Researcher: The target is the sulfurtransferase TusD from Buchnera aphidicola subsp. Schizaphis graminum, and the binder is a nanobody.

Target sequence: MNYTVLVTGSAYGTQNASTAFLFCQSLIKMSHILNSVFFYCDGVLNANNFNKPSVDEFDLLSAWKQLNEKNKVKLYVCVSAASRRGVIEDEKISNTKIKNGNFASFFQSSGLLELAYSIKISDRIIQF

Starting design: EVKLVESGGGLVQPGGSLRLSCAASGFTFSDVYLAWYRQTPGKQRDLVADIAYNDIADYGDSVKGRFTISRDNTKNTVYLQMNSLKPEDTAVYYCTAEDQLVYDPRGGIESWGQGTQVTVSS

The predicted pose of the binder on its target:
């Protein structure tokens, strides 16, 4: 089956995002297809590259990086929700990228069009 | 025990083609991240191509359009089809495998083969 996972909880302070990640791993182990993970509301805080867990905490930023890079799962972040919460992409002035943002590079900014498409092609939509 | 064995390297003229193979034993490819790296003397290993459980592949900029990674899970084998070879493609090519189903905060455990030499010269 094809899945889209929606994450509305922040990286730390609740268990929504870590539970979502473990669910994503279980989908892949069970031979389901994970089309994308979409981050909205407070879930956009997962894309903050400055998140620094203590050594004994689950490193959720690295976990999402692995899901994107090794499992080739798209990680979409609602751009307006991210901006309102201080998660900002690097500026691009002319053809030069100014490295002044905190938006982790393995996430993609998106709007509602990408979510609608992911829903259209999925058998199941799971929100955390 | 996991073993990866590369083959298919050799000497080829510029513009030629080679197909590298990497046979695996000790695990099933359907659940793993697979990649080809290459290394020239005195340099670090460079990622050439990788492929995920869902058959989505990515390529390094210098090989995009010329190389194709694929896998055959029934044979536990990953392939690298190399076309339009150039002298700068000369290197030892390594395959690697990593279990994508287990997040390890210390980093994944990568298995490497012994490498196969590709030499592109006239």
């Amino acid at each position: 089956m094809n899945y889209t996972v929606l994450v509305t909880g922040s990286a730390y302070g609740t268990q929504n995002a870590s539970t979502a990640f473990l669910f994503c791993q279980s989908l892949i182990k069970m031979s389901h297809i994970l089309n994308s993970v979409f981050f909205y509301c407070d879930g956009v805080l997962n894309a903050n590259n400055f998140n620094k867990p203590s050594v004994d905490e689950f490193d959720l930023l690295s976990a999402w990086k692995q899901l994107n890079e090794k499992n080739k799962v798209k990680l979409y972040v609602c751009v307006s929700a991210a901006s309102r919460r201080g998660v900002i992409e690097d500026e691009k002035i002319s053809n030069t990228k100014i490295k002044n943002g905190n938006f982790a590079s393995f996430f993609q900014s998106s709007g509602l069009l990408e979510l609608a498409y992911s829903i259209k092609i999925s058998d199941r939509i799971i929100q955390f | 025990e996991v073993k990866l064995v590369e083959s298919g390297g050799g000497l080829v003229q510029p513009g030629g083609s080679l197909r590298l193979s990497c046979a695996a034993s000790g695990f099933t490819f359907s659940d793993v991240y697979l990649a080809w790296y290459r290394q020239t003397p005195g340099k670090q290993r460079d990622l050439v191509a990788d492929i995920a459980y869902n058959d989505i592949a990515d390529y390094g900029d210098s090989v995009k359009g010329r190389f194709t990674i694929s896998r055959d899970n029934t044979k536990n084998t990953v392939y690298l089809q190399m076309n339009s070879l150039k002298p700068e493609d000369t290197a030892v090519y390594y395959c690697t495998a990593e279990d994508q189903l287990v997040y390890d905060p210390r980093g994944g455990i990568e298995s490497w083969g012994q490498g196969t030499q590709v030499t592109v010269s006239s």

How does the design sit on the target?

Modeller: All the structures and binding effects here come from computation, not measurement. Numbering is sequential along each chain, with no antibody scheme. In the binder's CDR2, Asp50 and Asp58 form salt bridges with target Lys72, while Ala52 and Ile56 rest against it. Binder Tyr53 lies against target Ile28 and Asn71 and hydrogen-bonds to the Leu34 backbone. Target Lys70 meets Tyr33 from CDR1 and Glu98 and Gln100 from CDR3. Further along CDR3, Leu101 covers target Ile28 and Lys29, and Tyr103 sits among target Phe21, Phe58, Ser62, Ala63 and Gln66.

Researcher: As a first step, would Y103T tighten or loosen the grip on the target?

Modeller: Neither, the prediction suggests. Threonine only grazes target Phe58, giving up the tyrosine's broad packing and its hydrogen bond to the target's Asp59 backbone. Elsewhere, binder Asp31 gains a salt bridge with target Lys29, which may offset the loss. Tyr103 stays.

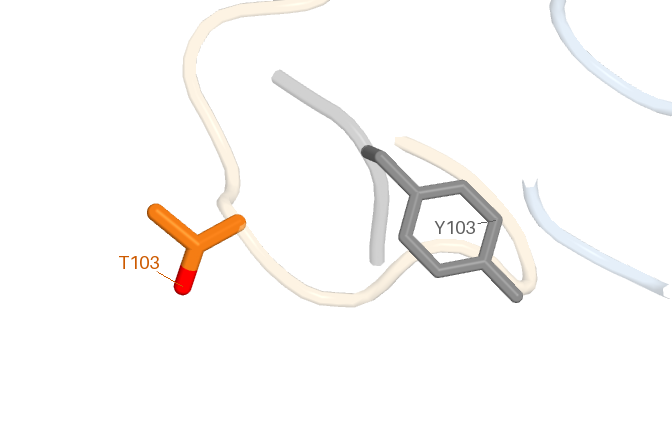
Y103T, with the old binder laid onto the new pose, the old side chain gray and the new one orange; target residues, blue in close-ups, are too distant to be drawn. Only one of the repeated predictions is pictured each time, with dashes for its possible hydrogen bonds; the text goes by what most predictions agree on, which may be fewer bonds.

Researcher: Compare the I56W and Q100E variant with the starting design: which binds more tightly?

Modeller: The starting design is predicted to, and it stays. There, binder Ile56 leans on target Lys72, and binder Gln100 hydrogen-bonds to target Asn71 and the Lys70 backbone. The variant, with its added bulk and charge, cannot be placed reliably, so its contacts offer no explanation.

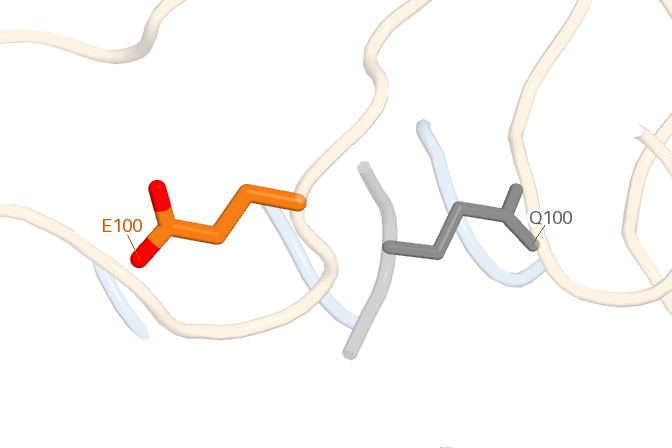
Q100E, with the old binder laid onto the new pose and no target residue near enough to draw.

Researcher: Up, down, or flat: binding after Q100T?

Modeller: Up, as computed. Threonine keeps the contact with target Lys70 and the hydrogen bond to Asn71. The bond to the Lys70 backbone goes, and the threonine's own backbone bonds to target Gln66. Perhaps the shorter side chain seats the loop better. Q100T is carried forward.

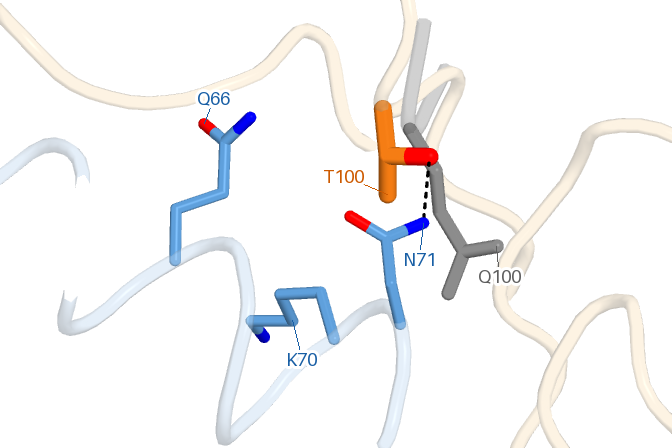
Q100T with target Gln66, Lys70 and Asn71.

Researcher: Does I51Q together with N54W weaken binding?

Modeller: Yes, greatly, in the prediction, so both are dropped. Binder Ile51 only brushes target Lys72, and binder Asn54 skims target Ile33, Asn71 and Lys72. The variant has no dependable placement. Tryptophan might crowd this edge, or glutamine might unsettle CDR2, but the two effects can't be separated.

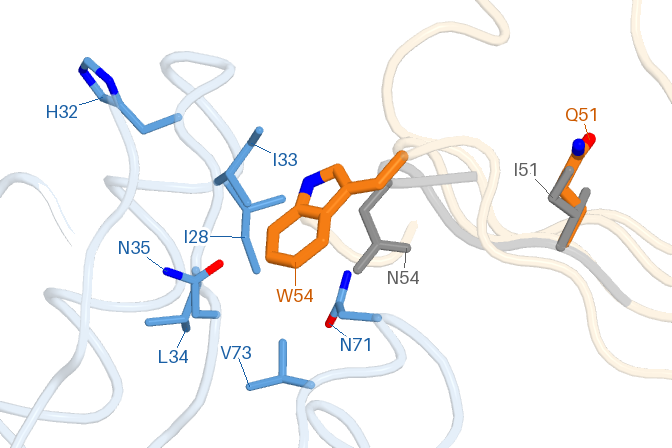
N54W and I51Q with target residues including Ile33, Leu34 and Asn71.

Researcher: Will D31H with V32A let the binder engage the target more strongly?

Modeller: Yes, more strongly, as modelled. Binder Asp31 grazes target Ile28, and histidine grazes both Ile28 and Asn71. Neither valine nor alanine at binder position 32 makes a lasting contact, so the contacts don't explain the gain. Both changes join the best design so far.

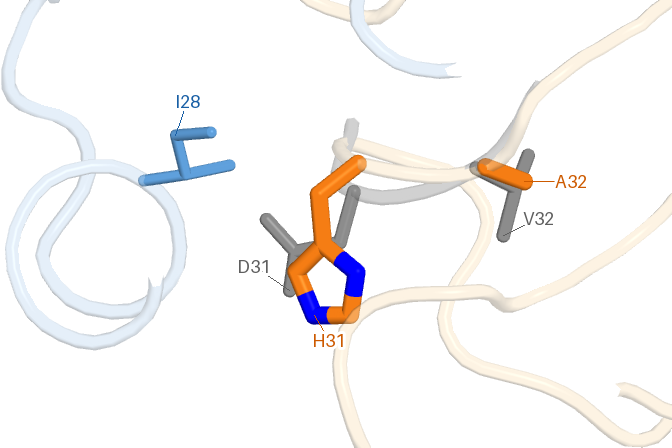
D31H and V32A with target Ile28.

Researcher: Explain briefly how D50S with I56D changes binding.

Modeller: The pair erodes predicted binding severely and is discarded. Serine loses the salt bridge from binder Asp50 to target Lys72. The new aspartate still lies against that lysine, as isoleucine does, but apparently cannot compensate. The lysine may prefer acid near its charged tip and hydrocarbon along its stem.

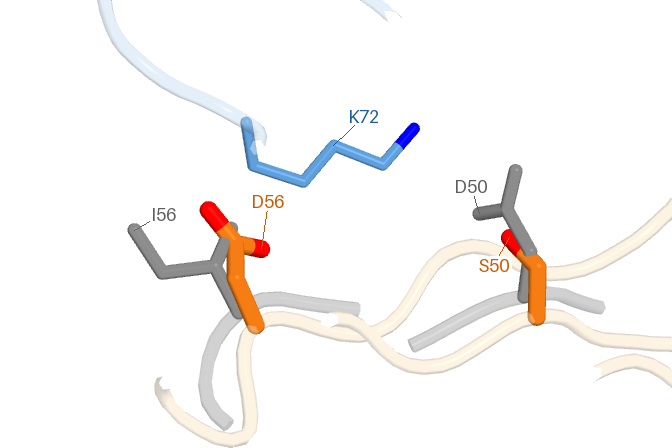
I56D and D50S with target Lys72.

Researcher: Would going back to glutamine, T100Q, tighten or loosen the grip?

Modeller: Neither, going by the prediction. Both residues lie against target Lys70 and hydrogen-bond to target Gln66, threonine through its backbone. Binder Asn54 gains a bond to the target's Asn71 backbone, while binder Leu101 slips off target Ile28. Threonine's earlier advantage may depend on the surrounding sequence, but it stays.

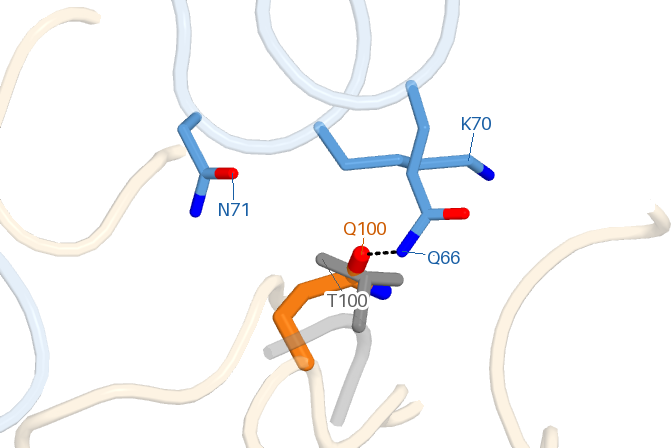
T100Q with target Gln66, Lys70 and Asn71.

Researcher: Which binds more tightly, a variant with V102P and R106G or the best design so far?

Modeller: The variant is expected to, and both changes are kept. Proline, like valine, only skims target Gln25, and binder position 106 has no stable contact before or after. However, binder Tyr103 gains packing against target Ser62, a hydrogen bond from its backbone to target Gln25, and another to the target's Ala63 backbone. Rigid proline, flexible glycine or both may help CDR3 settle.

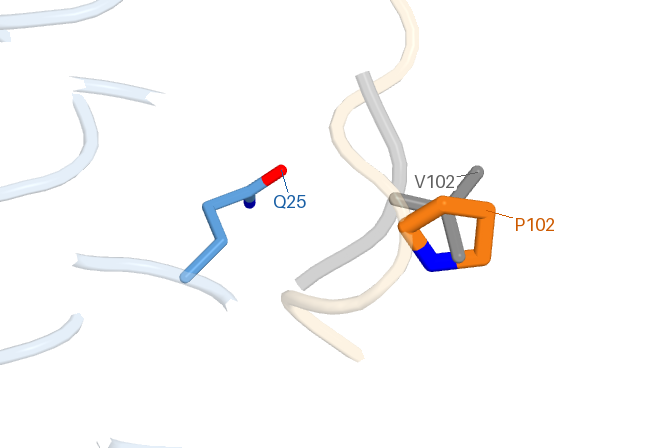
V102P with target Gln25.

Researcher: Is binding up, down, or flat after L101Q with E110R?

Modeller: Down, as computed, so neither is kept. Binder Leu101 nestles against target Gln25, Ile28 and Lys29, which glutamine hardly reaches. Binder Glu110 has no steady contact, whereas arginine brings a positive charge near target Lys70. Lost hydrophobic packing and charge repulsion could each contribute.

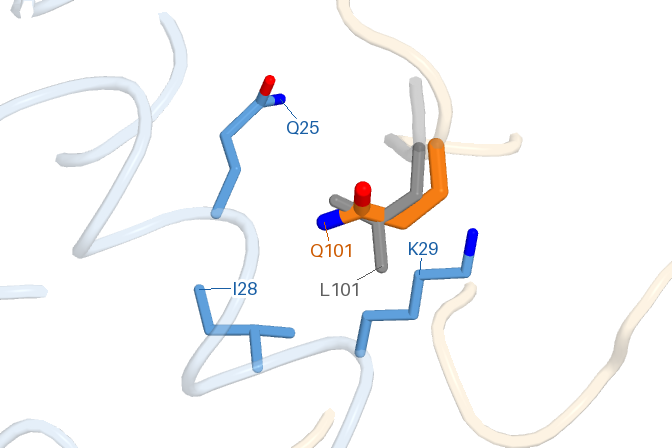
L101Q with target Gln25, Ile28 and Lys29.

Researcher: Does H31N with L101F weaken binding?

Modeller: No, predicted binding looks unaffected. Binder His31 by now rests on target Lys29 and hydrogen-bonds to its backbone, while asparagine only brushes that area. Phenylalanine keeps the leucine's contacts with target Gln25 and Lys29, though not Ile28, suggesting that another hydrophobic side chain can serve. The best design so far is unchanged.

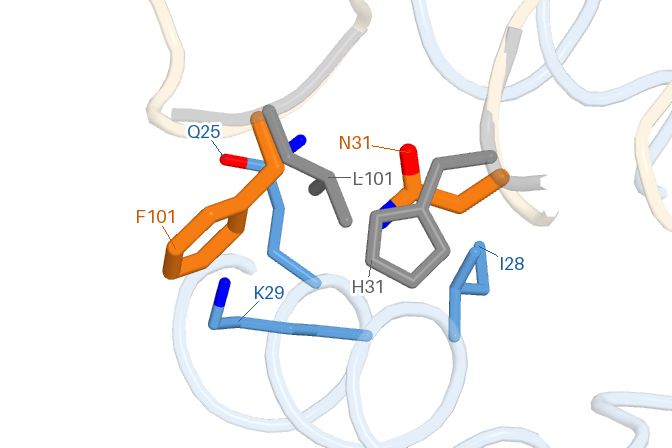
L101F and H31N with target Gln25, Ile28 and Lys29.

Researcher: Will H31M with Y103D make the binder engage more strongly?

Modeller: No, less strongly, in the prediction, and both are dropped. Methionine trades the histidine's hold on target Lys29 for contact with target Ile28 and Ser31. Aspartate forms a salt bridge with Lys29, abandoning the tyrosine's patch around target Phe21 and Phe58, and binder Thr100 loses its backbone hydrogen bonds. Since Y103T is tolerated in the starting design, the cost may come from a displaced loop more than from the missing ring.

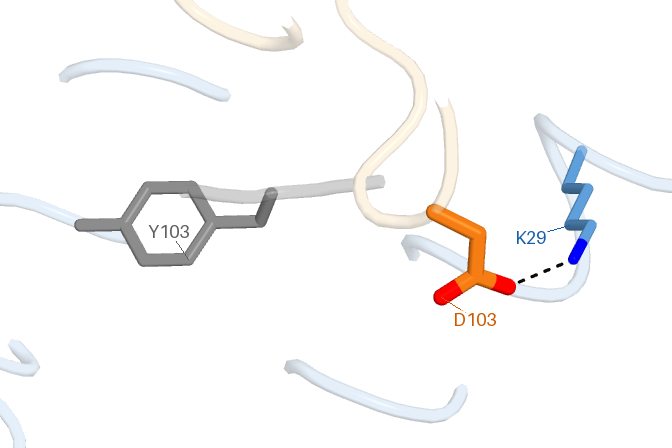
Y103D with target Lys29, the old binder laid onto the new pose.

Researcher: What do D50W and E98W together do to binding?

Modeller: They sharply erode modelled binding and are left out. The changes remove the acids that pair with target Lys72 and Lys70, respectively, and no trustworthy pose emerges. Bulky, neutral tryptophans are probably poor substitutes for those salt bridges, though each one's share is unknown.

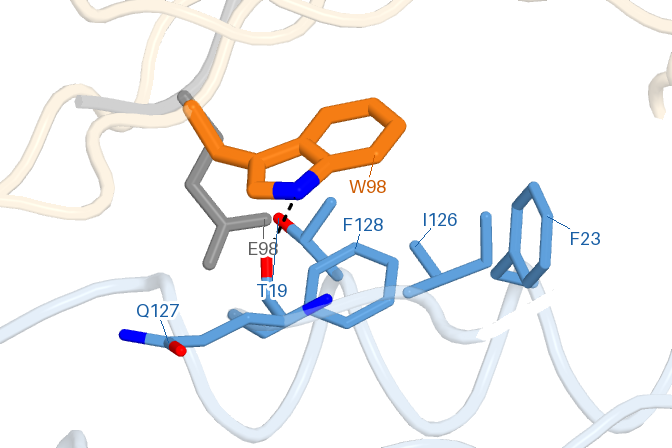
E98W with target residues including Thr19, Phe23 and Phe128, the old binder laid onto the new pose.

Researcher: Would T100F tighten or loosen the grip?

Modeller: Loosen it, by prediction. Binder Thr100 hydrogen-bonds to target Asn71 and, through its backbone, to target Gln25 and Gln66. Phenylalanine replaces those bonds with packing against Gln66 and Lys70, and neighbouring Leu101 lifts off target Gln25 and Ile28. The ring seems too bulky for this polar spot, so threonine stays.

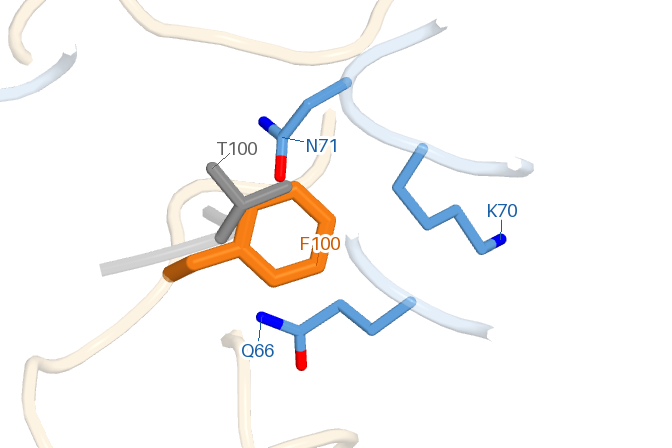
T100F with target Gln66, Lys70 and Asn71.

Researcher: Compare S30R plus H31Y with the best design so far: which holds more tightly?

Modeller: Neither; their predictions look equivalent. Unlike binder Ser30, arginine reaches the target, hydrogen-bonding to its Ser31 and its Lys29 backbone. Tyrosine still leans on Lys29 but lacks the histidine's hydrogen bond, and binder Thr100 and Tyr103 lose their bonds to target Gln25. Gains and losses may cancel, and neither change is adopted.

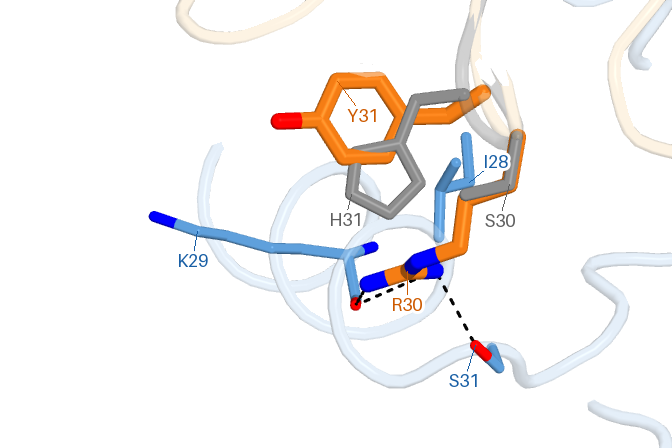
H31Y and S30R with target Ile28, Lys29 and Ser31.

Researcher: Up, down, or flat: binding after H31R with T100F?

Modeller: Down, as modelled, so both are set aside. Arginine keeps the histidine's contact with target Lys29 but not its hydrogen bond. Phenylalanine spreads over target Gln66, Leu67, Lys70 and Asn71, again without the threonine's hydrogen bonds. Wider packing apparently fails to replace them.

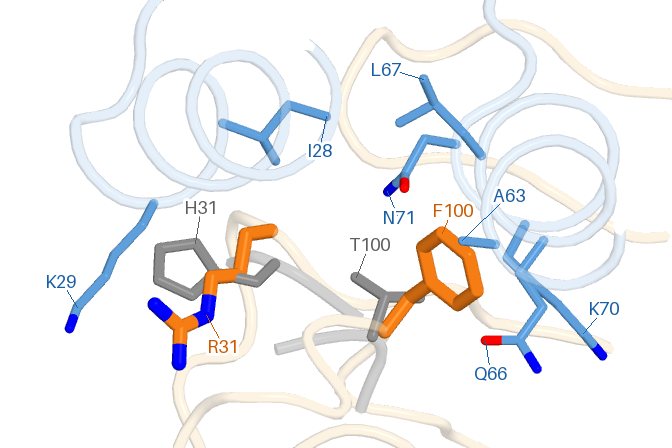
T100F and H31R with target residues including Lys29, Gln66, Lys70 and Asn71.

Researcher: Does A57S with T100F weaken binding?

Modeller: Yes, it is predicted to, and neither is retained. Serine, like alanine, only grazes target Lys72. Phenylalanine gains a backbone bond to target Lys29, and binder Asp99 forms a salt bridge with that lysine, but the threonine's bonds and much of binder Leu101's packing go. T100F is the likelier cause, given its effect alone.

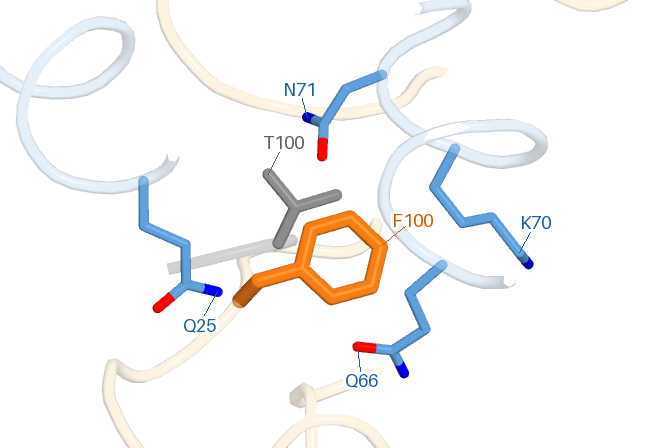
T100F with target Gln25, Gln66, Lys70 and Asn71.

Researcher: Will Y33E with I51Q let the binder engage more strongly?

Modeller: No, far less strongly, as computed, so the pair is dropped. Glutamate lies against target Lys70 as the tyrosine does, and glutamine loses only the isoleucine's faint touch on target Lys72. That hardly explains so large a fall. Both steps containing I51Q fare very badly, hinting that Ile51 supports the binder's fold, but neither isolates it.

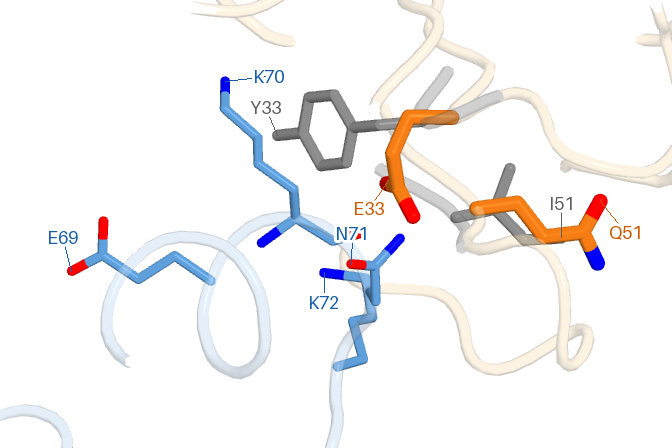
Y33E and I51Q with target Glu69, Lys70, Asn71 and Lys72.

Researcher: Briefly, how does A52E with I56Q change binding?

Modeller: It erodes expected binding heavily, and neither change is kept. Binder Ala52 fits against target Asn71 and Lys72, and binder Ile56 flanks that lysine. The variant's position is too uncertain to read contacts from. Glutamate may be too large for the alanine's space, and glutamine may be too polar to replace isoleucine.

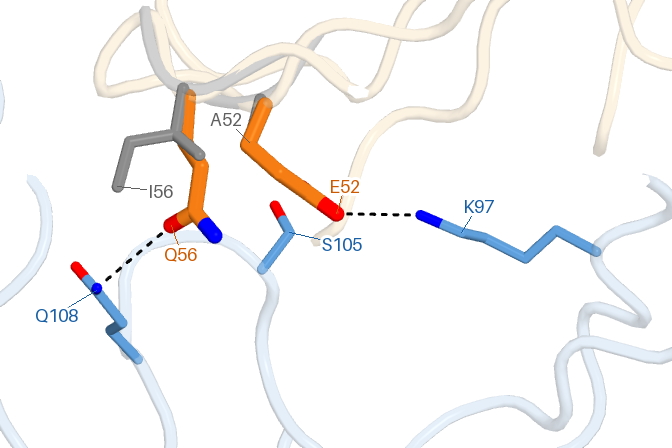
A52E and I56Q with target Lys97, Ser105 and Gln108, the old binder laid onto the new pose.

Researcher: Which design is best overall?

Modeller: The one carrying D31H, V32A, Q100T, V102P and R106G. It is predicted to bind far better than the start, with moderate confidence in its modelled interface.

Final design: EVKLVESGGGLVQPGGSLRLSCAASGFTFSHAYLAWYRQTPGKQRDLVADIAYNDIADYGDSVKGRFTISRDNTKNTVYLQMNSLKPEDTAVYYCTAEDTLPYDPGGGIESWGQGTQVTVSS

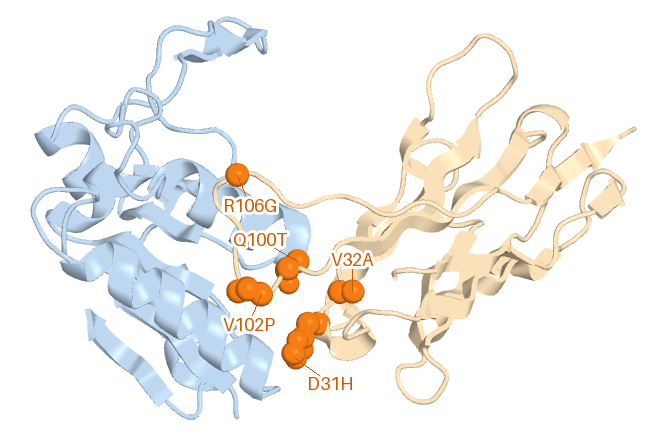
The whole final complex, target pale blue and binder pale orange, with side chains that differ from the start as orange spheres.

Researcher: What does this target want from a binder?

Modeller: The predictions favor acids facing its lysines: binder Asp50 and Asp58 at target Lys72, and binder Glu98 at target Lys70. Around them, they favor keeping the binder's aromatic Tyr33, small Ala52 and hydrophobic Ile51 and Ile56. That evidence comes from paired changes, while the case for binder Asp58 and Tyr53 rests on contacts alone.

In CDR3, they favor a neutral hydrogen-bonding residue at 100, threonine or glutamine, a hydrophobic one at 101, and Pro102 together with Gly106. Binder Tyr103 covers the patch around target Phe21 and Phe58, although threonine does about as well in the starting design. Binder position 31 appears fairly permissive.

They disfavor phenylalanine at binder position 100, along with combinations that remove the lysine-facing acids, put bulky or polar residues in place of CDR2's small and hydrophobic ones, place an acid at 103, or bring positive charge near target Lys70.